The target is the acyl carrier protein from bacteria; the chain shown may be one domain of it.

Target sequence: MNSREKIRHFVVDNFLFGEDSSLKWDTSFLDDGIVDSTGILELVAFLESEFGVRIADDELVPDNLDSINKVARFIDRKLGGEPLQLSPSLMIA

Starting nanobody, numbered sequentially along the chain: QVQLVETGGGLVQAGGSLRLSCVASGGTSSIRQIGWFRQAPGKERDFVAGIIFESGNLYYQDSVKGRFTISRDNAKNTVYLQMNSLKPEDTAVYYCKARLLLFSVGPVGERVWGRGTLVTVSS

Computed backbone of the complex, before any changes:
């Protein structure tokens, strides 16, 4: 199951009573009232646990979290972050 | 210690109406949403209707749209399910369920179920 499908499944089961007919990939969580303010905290906890990422407080913004697609892109960026690569020019801290 | 109690079930003729109540007690300010679910004999528990408290959004299973109405009375800590035009296939034990703003160890908030109330619709 890919990132978008995992996120969709969590949102449907935990906030929409298992009912998925109103949820599209770009549906706004805030504008449509699907995920309330406390539900955002549950979503963040799920994302950290499921994907093994850390989400900083300054990353809790609508551009990252306000739809399935936005969350999926945000998670893909954190998972696809550049590997640590040691070169002589980068060894000076 | 949030508790939910369903009332209002009973026996009714097809085409009739019933109103179910889901009465909440204990730390009720922690409740974020309430849904009604039903379980017919030999079947899995199935969603019926739900309300998200913060937004006021209402959700309905397709088979009950136009017949059932969920509503909330904050002063009484009660969520209602008005069931009109009842059919024999609506026969089930009806449960209410709350999602709470209380985190146990784990990624999701706690959930509480009521004990259920039996609705029987005769033909």
């Amino acid at each position: 199951m890919n990132s978008r499908e995992k996120i969709r499944h969590f949102v449907v089961d935990n906030f929409l009573f298992g009912e998925d007919s109103s949820l599209k990939w770009d549906t706004s969580f805030l504008d449509d009232g699907i995920v309330d303010s406390t539900g955002i905290l549950e979503l963040v906890a799920f994302l950290e646990s499921e994907f093994g990422v850390r989400i900083a407080d300054d990353e809790l913004v609508p551009d990252n979290l306000d739809s399935i697609n936005k969350v999926a892109r945000f998670i893909d960026r954190k998972l696809g972050g550049e590997p640590l690569q040691l070169s002589p020019s980068l060894m000076i801290a | 210690q949030v508790q939910l109690v369903e009332t209002g079930g009973g026996l009714v003729q097809a085409g009739g109406s019933l109103r179910l109540s889901c009465v909440a007690s204990g730390g009720t300010s922690s409740i974020r949403q309430i849904g009604w679910f039903r379980q017919a004999p030999g079947k899995e528990r199935d969603f019926v209707a739900g309300i998200i408290f913060e937004s006021g959004n209402l959700y309905y299973q397709d088979s009950v749209k136009g017949r059932f109405t969920i509503s909330r009375d904050n002063a009484k800590n009660t969520v209602y399910l008005q069931m009109n035009s009842l059919k024999p296939e609506d026969t089930a034990v009806y449960y209410c369920k709350a999602r709470l703003l209380l985190f146990s160890v784990g990624p999701v908030g706690e959930r509480v179920w009521g004990r259920g109330t039996l609705v029987t619709v005769s033909s």

Everything said here about structure and binding comes from computer prediction, and none of it was measured.

Now, when it comes to arginine 32 to lysine together with glycine 35 to alanine, both in CDR1 of the binder, binding to the target was predicted to get far worse than in the starting design, which was the first current lead. There, Arg32 made only light contact with the target's Asp36 and Thr38, and Gly35 only grazed its Phe17. The double mutant settled into no reliable placement, so there were no new contacts to compare. Lysine keeps arginine's positive charge, so a lost charge cannot be the reason. The starting design stayed in the lead.

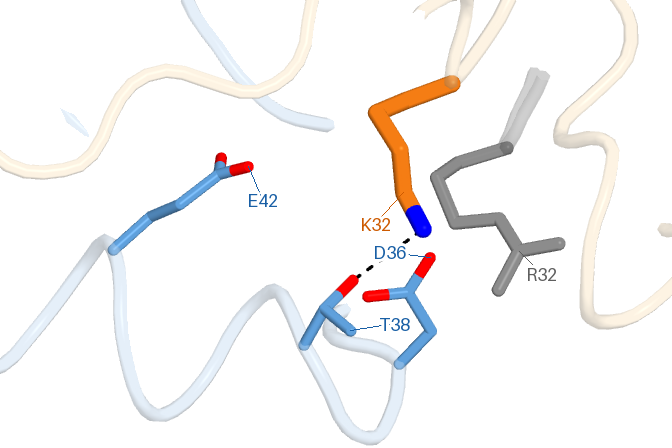
Arginine 32 to lysine, with the old side chain in gray, the new one in orange, and the target's Asp36, Thr38 and Glu42 in blue. Only one of the repeated predictions is pictured each time, with dashes for its possible hydrogen bonds; the text counts only contacts that most of the models share.

The next step joined isoleucine 34 to leucine, in CDR1, with isoleucine 51 to valine, in CDR2. Comment attached to the pair: predicted to hurt binding, by a plain margin. Both isoleucines touched the target's Phe17 only lightly, and so did the leucine and valine that replaced them. All four side chains are greasy, and the contacts do not explain the drop. Neither mutation was kept.

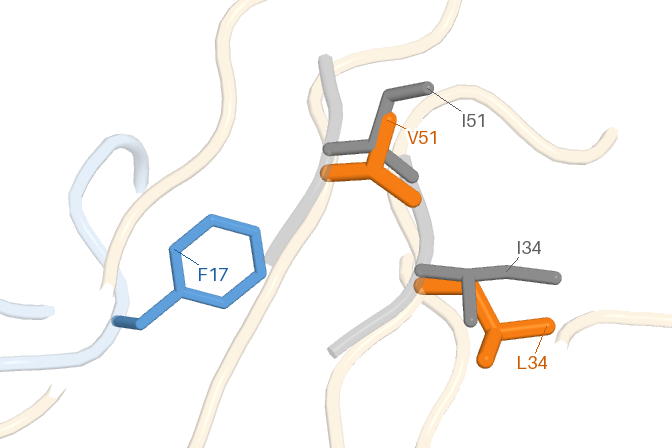
Isoleucine 34 to leucine and isoleucine 51 to valine, beside the target's Phe17.

Scored next was the variant with glutamate 54 to aspartate, in CDR2, and phenylalanine 103 to tyrosine, in CDR3; predicted verdict: detrimental, plainly so. In the current lead, Glu54 sat against the target's Asp36, an unfavorable pairing of like charges, but its side chain also hydrogen-bonded to Ser37, both backbone and side chain. Asp54 kept the like charge and lost those bonds, probably because its side chain is shorter. Tyr103 lost the contact Phe103 had made with the target's Glu42, while the binder's Pro107 picked up Phe46. The losses cannot be divided between the two mutations, and the starting design still led.

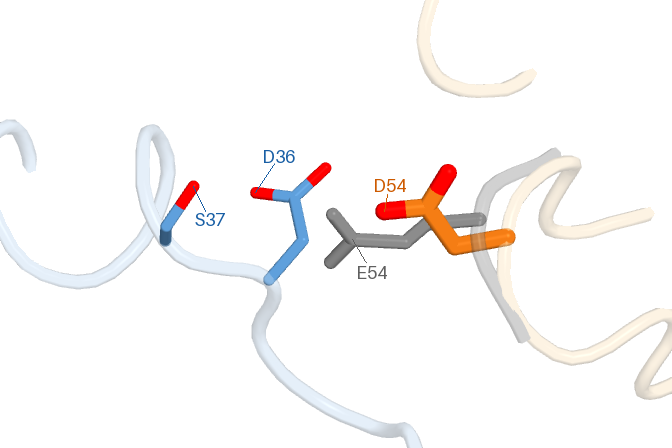
Glutamate 54 to aspartate, with the target's Asp36 and Ser37.

The affinity conferred by arginine 32 to glycine with glycine 109 to proline, the latter in CDR3, was predicted to trail that of the current lead by a wide margin. Arg32 had its light touch on Asp36 and Thr38, while the backbone of Gly109 hydrogen-bonded to the target's Glu42. No dependable arrangement was predicted for the mutant. Proline is much stiffer than glycine, which may have upset the loop, but the change at 32 came along with it. The lead did not move.

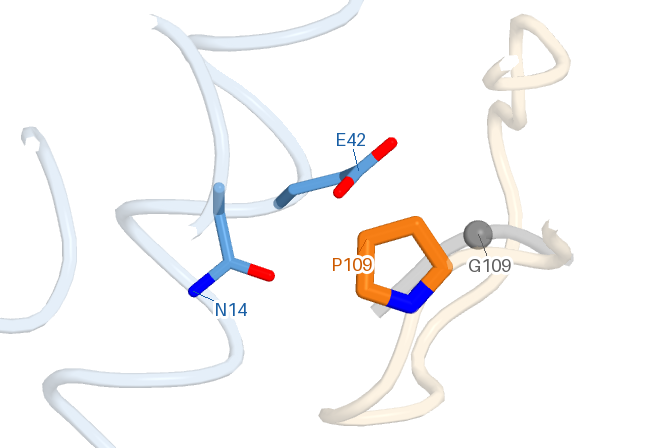
Glycine 109 to proline, laid onto the earlier design's pose, with the target's Asn14 and Glu42.

In the mutant with glycine 35 to arginine and phenylalanine 103 to tyrosine, target binding was predicted to be strongly diminished. Gly35 lay lightly against the target's Phe17, and Phe103 rested on Glu42; the mutant gave no trustworthy pose in which to look for either. Position 35 may have little room for a side chain: arginine is large, and even small alanine had appeared in a step with a large loss. Tyrosine 103 remains a possible contributor. Both changes were dropped.

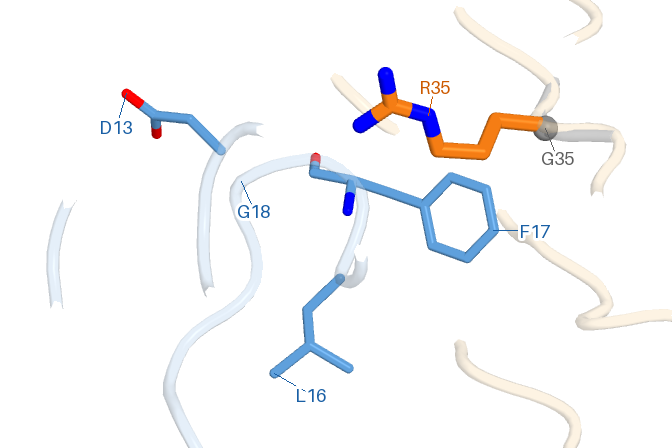
Glycine 35 to arginine, laid onto the earlier design's pose, with the target's Asp13, Leu16, Phe17 and Gly18.

Now, when it comes to glutamine 33 to tryptophan in CDR1 with isoleucine 52 to asparagine in CDR2, binding to the target was predicted to get far worse. Gln33 had touched Phe15 and Phe17 and hydrogen-bonded to the backbone of Phe15. Trp33 kept Phe17, let go of Phe15, and bonded to the backbone of Asn14 instead. Ile52 had lain against Phe17 and Ile34; Asn52 made only slight contact with Phe17 and Asp36. Nearby, the binder's Arg99 exchanged Phe15 and its salt bridge to Asp36 for contact and a hydrogen bond with Asn14. Arg111 gained a bond to the backbone of Asp13, and Glu54 lost its bond to the backbone of Ser37. Polar asparagine is probably a poor match for the greasy Phe17 and Ile34, though tryptophan may share the blame. The starting design was retained.

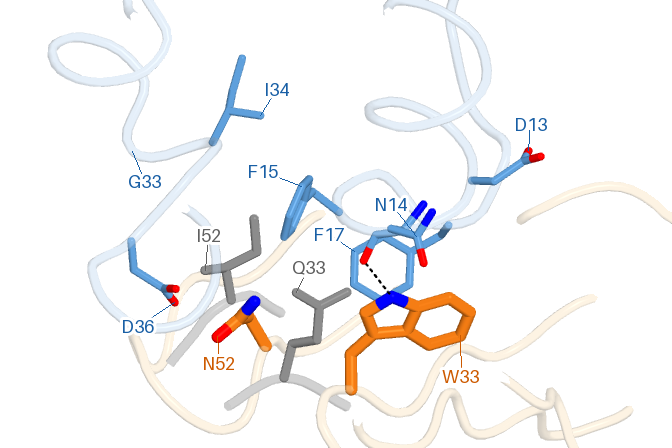
Glutamine 33 to tryptophan and isoleucine 52 to asparagine, with the target's Asp13, Asn14, Phe15, Phe17, Gly33, Ile34 and Asp36.

The following step paired two CDR2 mutations, glutamate 54 to serine and asparagine 57 to arginine. Comment attached to them: predicted to hurt binding badly. Glu54 had its bonds to Ser37 and its awkward closeness to Asp36; Asn57 hydrogen-bonded through its side chain to the backbone of the target's Asp32. With both replaced, the model found no convincing pose. Arginine lacks asparagine's compact amide group, which may matter at 57, but the pair was not separated. Neither change went forward.

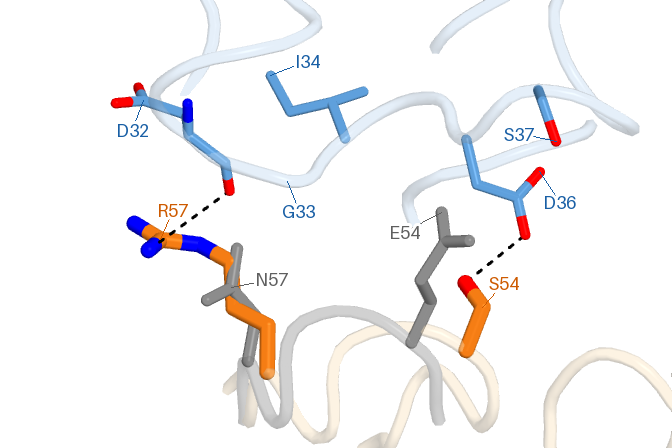
Glutamate 54 to serine and asparagine 57 to arginine, with the target's Asp32, Gly33, Ile34, Asp36 and Ser37.

Scored: arginine 99 to glutamate with phenylalanine 103 to tyrosine, both in CDR3; predicted verdict: strongly detrimental. Arg99 had been a busy residue, lying against the target's Phe15 and forming salt bridges with Asp36 and Glu42. Phe103 touched Glu42 as well. The mutant had no well-defined placement. Glutamate turns the charge at 99 from positive to negative, so repulsion from those two acids is a likely reason, even with tyrosine 103 also present. The current lead was unchanged.

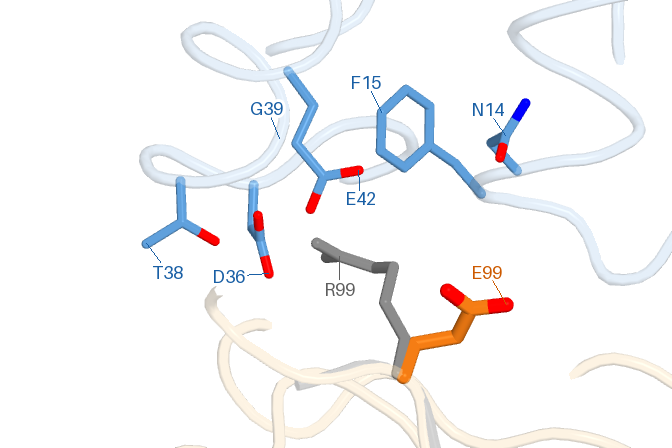
Arginine 99 to glutamate, laid onto the earlier design's pose, with the target's Asn14, Phe15, Asp36, Thr38, Gly39 and Glu42.

The affinity conferred by glutamate 54 to lysine with leucine 101 to isoleucine, the second in CDR3, was predicted to fall far short of the current lead's. Lysine replaces a negative charge beside the target's Asp36 with a positive one, which on charge alone should have helped. Leu101 had rested on Thr38, and isoleucine is equally greasy and of similar size. The prediction offered no reliable pose, so the contacts leave the result unexplained. Both positions went back to their earlier residues.

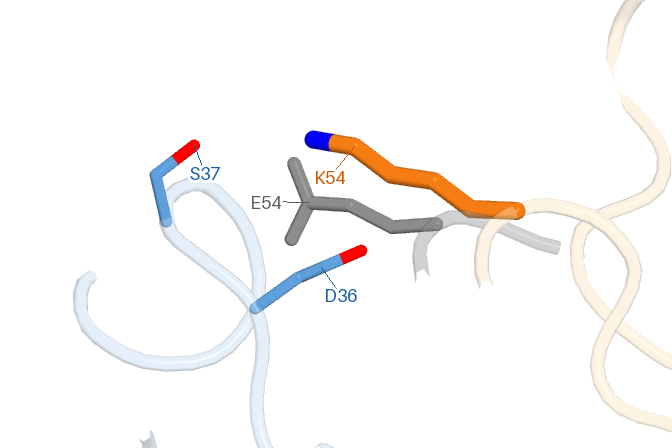
Glutamate 54 to lysine, with the target's Asp36 and Ser37.

In the mutant with arginine 32 to proline and isoleucine 52 to valine, target binding was predicted to be diminished, plainly rather than drastically. Pro32 kept a faint contact with Asp36 but none with Thr38. Val52 still lay against Phe17 but no longer reached Ile34, as might be expected of a smaller side chain. Elsewhere, Gln33 lost its bond to the backbone of Phe15, and the framework's Phe37 came away from Phe17. Which mutation loosened these neighbors is unclear, and the starting design kept its place.

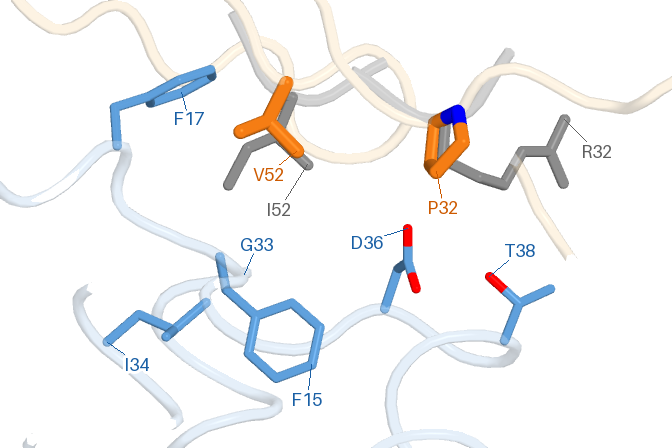
Isoleucine 52 to valine and arginine 32 to proline, with the target's Phe15, Phe17, Gly33, Ile34, Asp36 and Thr38.

Now, when it comes to glutamine 33 to serine with glutamate 54 to histidine, binding to the target was predicted to get better, by a plain margin. Ser33 kept its contact with Phe17 and gave up those with Phe15. His54 exchanged the bonds to Ser37 for one to the backbone of Gly33, and touched Val35 and Asp36. Arg99 gained contact with Asn14 and lost its salt bridge to Asp36, keeping the one to Glu42. Removing the like charge beside Asp36 may have helped, but serine and lysine at 54 removed it too, in steps that fared far worse, so histidine's own contacts probably count as well. The pair became the current lead, with the credit undivided.

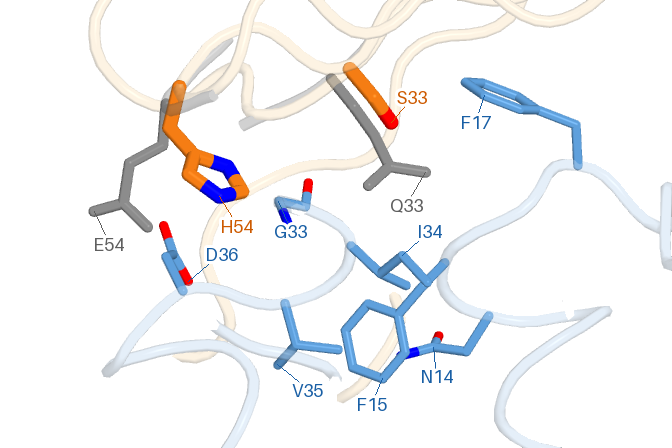
Glutamate 54 to histidine and glutamine 33 to serine, with the target's Asn14, Phe15, Phe17, Gly33, Ile34, Val35 and Asp36.

The next step took histidine 54 back to glutamate and changed arginine 111, in CDR3, to tyrosine. Comment attached to this pair: predicted to hurt binding badly. Glu54 recovered its bonds to Ser37 but again faced Asp36 with a like charge, and lost the bond to the backbone of Gly33. Arg111 had only brushed Asp13 and Asn14 in this lead; Tyr111 hydrogen-bonded to the backbone of Asp13, and Leu101 gained Glu42. The returned charge clash is a plausible reason, since most of the other changes look like gains. Histidine 54 and arginine 111 stayed.

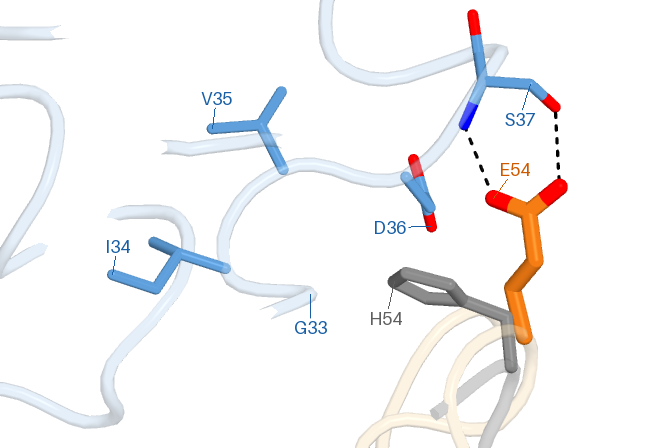
Histidine 54 to glutamate, with the target's Gly33, Ile34, Val35, Asp36 and Ser37.

Scored: isoleucine 51 to valine with glycine 109 to serine; predicted verdict: beneficial, by a plain margin. Val51 touched Phe17 as lightly as Ile51 had. Gly109 had made only loose contact with Asn14 and Glu42, whereas Ser109 hydrogen-bonded to Glu42 through both its backbone and its side chain. Around it, Leu101 gained Glu42, and Pro107 gained Leu41 and Glu42. Serine's hydroxyl, which glycine lacks, is the likelier source of the gain, though valine 51 was never tested alone. Both mutations joined the current lead.

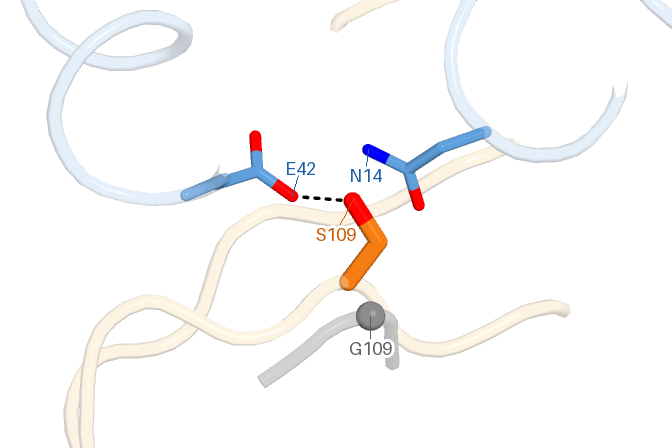
Glycine 109 to serine, with the target's Asn14 and Glu42.

The affinity conferred by isoleucine 52 to valine with asparagine 57 to glycine was predicted to trail the new lead's by a wide margin. Val52 still lay against Phe17, as Ile52 had. Gly57, having no side chain, lost the bond to the backbone of Asp32 and held no lasting contact, and Phe37 again came away from Phe17. The missing bond at 57 is the clearest loss and a probable reason, but valine was present too. Isoleucine 52 and asparagine 57 were kept.

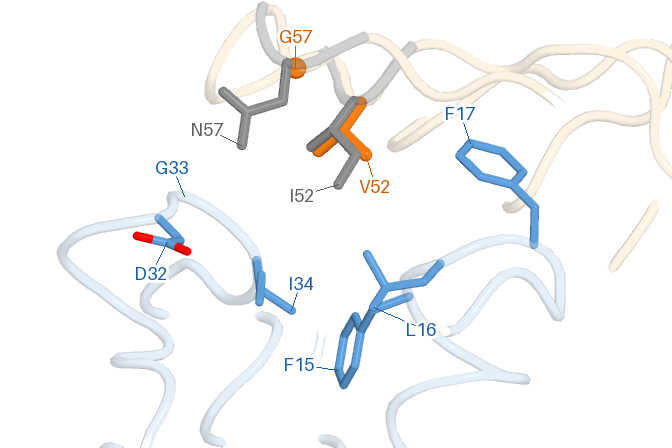
Isoleucine 52 to valine and asparagine 57 to glycine, with the target's Phe15, Leu16, Phe17, Asp32, Gly33 and Ile34.

In the mutant with histidine 54 to tyrosine and leucine 101 to lysine, target binding was predicted to be strongly diminished. Tyr54 bonded to the backbone of Ile34 instead of Gly33, and touched Ile34, Val35 and Asp36. Lys101 held Thr38 only weakly and lost Glu42, despite its opposite charge. Pro107 also lost Leu41 and Glu42, and Ser109 lost its backbone bond to Glu42. This loosening around Glu42 may be the reason; the contacts do not show which mutation caused it. The lead stood.

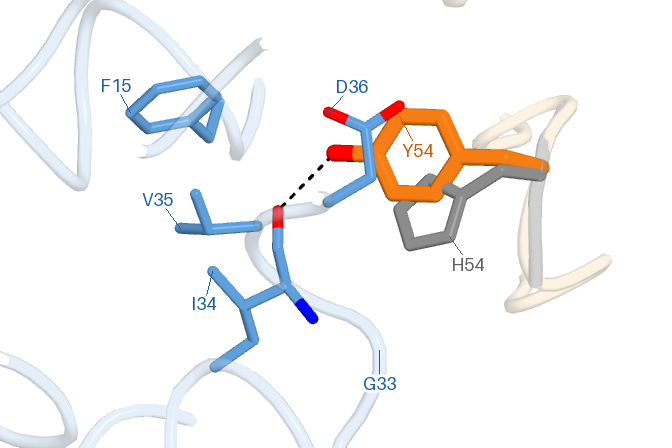
Histidine 54 to tyrosine, with the target's Phe15, Gly33, Ile34, Val35 and Asp36.

Now, when it comes to arginine 99 to asparagine with serine 109 to asparagine, binding to the target was predicted to get far worse. Arg99 had hydrogen-bonded to the backbone of Asn14, touched Asn14 and Phe15, and formed a salt bridge with Glu42, which Ser109 also held. The mutant yielded no usable pose. Asparagine is uncharged and cannot form that salt bridge, a likely part of the loss, but the effect of asparagine at 109 cannot be separated. Neither mutation was carried on.

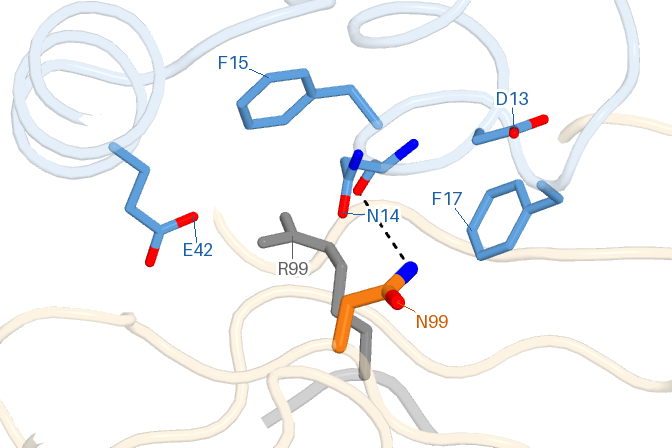
Arginine 99 to asparagine, with the target's Asp13, Asn14, Phe15, Phe17 and Glu42.

The next step combined serine 33 to tryptophan with asparagine 57 to isoleucine. Comment attached to the pair: predicted to hurt binding badly. Trp33 touched Phe15 and Phe17 and bonded to the backbone of Asn14, and Arg32 gained Phe15 and a salt bridge to Glu42. Against that, Arg99 lost Phe15 and exchanged its bond to Asn14's backbone for one to its side chain, and Leu101 lost Glu42. Ile57 lay on Gly33 but dropped the bond to Asp32, since its side chain cannot hydrogen-bond. That loss may have outweighed the gains, with tryptophan's share unknown. Serine 33 and asparagine 57 remained.

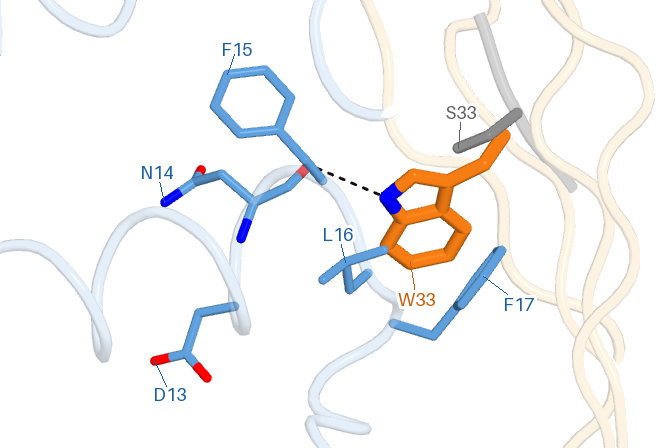
Serine 33 to tryptophan, with the target's Asp13, Asn14, Phe15, Leu16 and Phe17.

Scored: histidine 54 to glutamate with proline 107 to valine, in CDR3; predicted verdict: strongly detrimental. Glu54 regained Ser37 and the like charge beside Asp36, and Arg99 regained its salt bridge to Asp36. Val107 kept Leu41 and Glu42 but lost Ala45. Phe37 lost Phe17, Ser109 its backbone bond to Glu42, and Arg111 its bond to the backbone of Asp13. The charge clash at 54 again offers a plausible reason, though valine 107 may have added to it. The lead was left as it was.

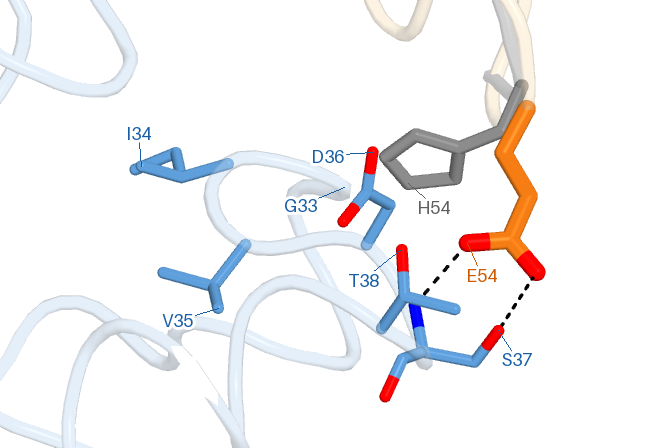
Histidine 54 to glutamate, with the target's Gly33, Ile34, Val35, Asp36, Ser37 and Thr38.

That was the last step. The best design overall carries glutamine 33 to serine, isoleucine 51 to valine, glutamate 54 to histidine and glycine 109 to serine, and its predicted binding is far better than the starting design's.

Final nanobody sequence: QVQLVETGGGLVQAGGSLRLSCVASGGTSSIRSIGWFRQAPGKERDFVAGVIFHSGNLYYQDSVKGRFTISRDNAKNTVYLQMNSLKPEDTAVYYCKARLLLFSVGPVSERVWGRGTLVTVSS

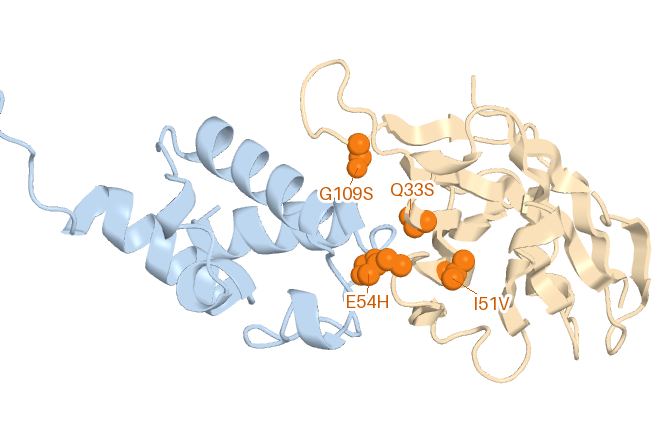
The whole final complex, with the target in pale blue, the binder in pale orange, and the side chains that differ from the start as orange spheres.

What, then, does this target want from a binder? The predictions favor a greasy, largely aromatic surface around the target's Phe17, supplied by Phe37, Phe47, Ile52 and Tyr59. Of these only Ile52 was varied, and asparagine and valine there both came with losses. Small Ser33 belongs to the best design, while tryptophan at 33 appeared only in steps that fell far behind.

Along the loop from Asp32 to Asp36, the predictions favor polar side chains that reach the target's backbone: His54 and Ser55 to Gly33, and Asn57 to Asp32. Every replacement of Asn57 came with a large loss. At 54, avoid an acid facing Asp36, but do not expect a positive charge alone to be the cure.

Near Glu42, they favor a positive Arg99, a small hydrogen-bonding Ser109, and the snug contacts of Leu101 and Pro107. An acid or a neutral asparagine at 99 looks unwise, as does proline at 109. Gly35 is best left without a side chain, and changes at Arg32 and Phe103 never accompanied a gain. Since mutations were always tested in pairs, these are leanings for single positions, not proofs.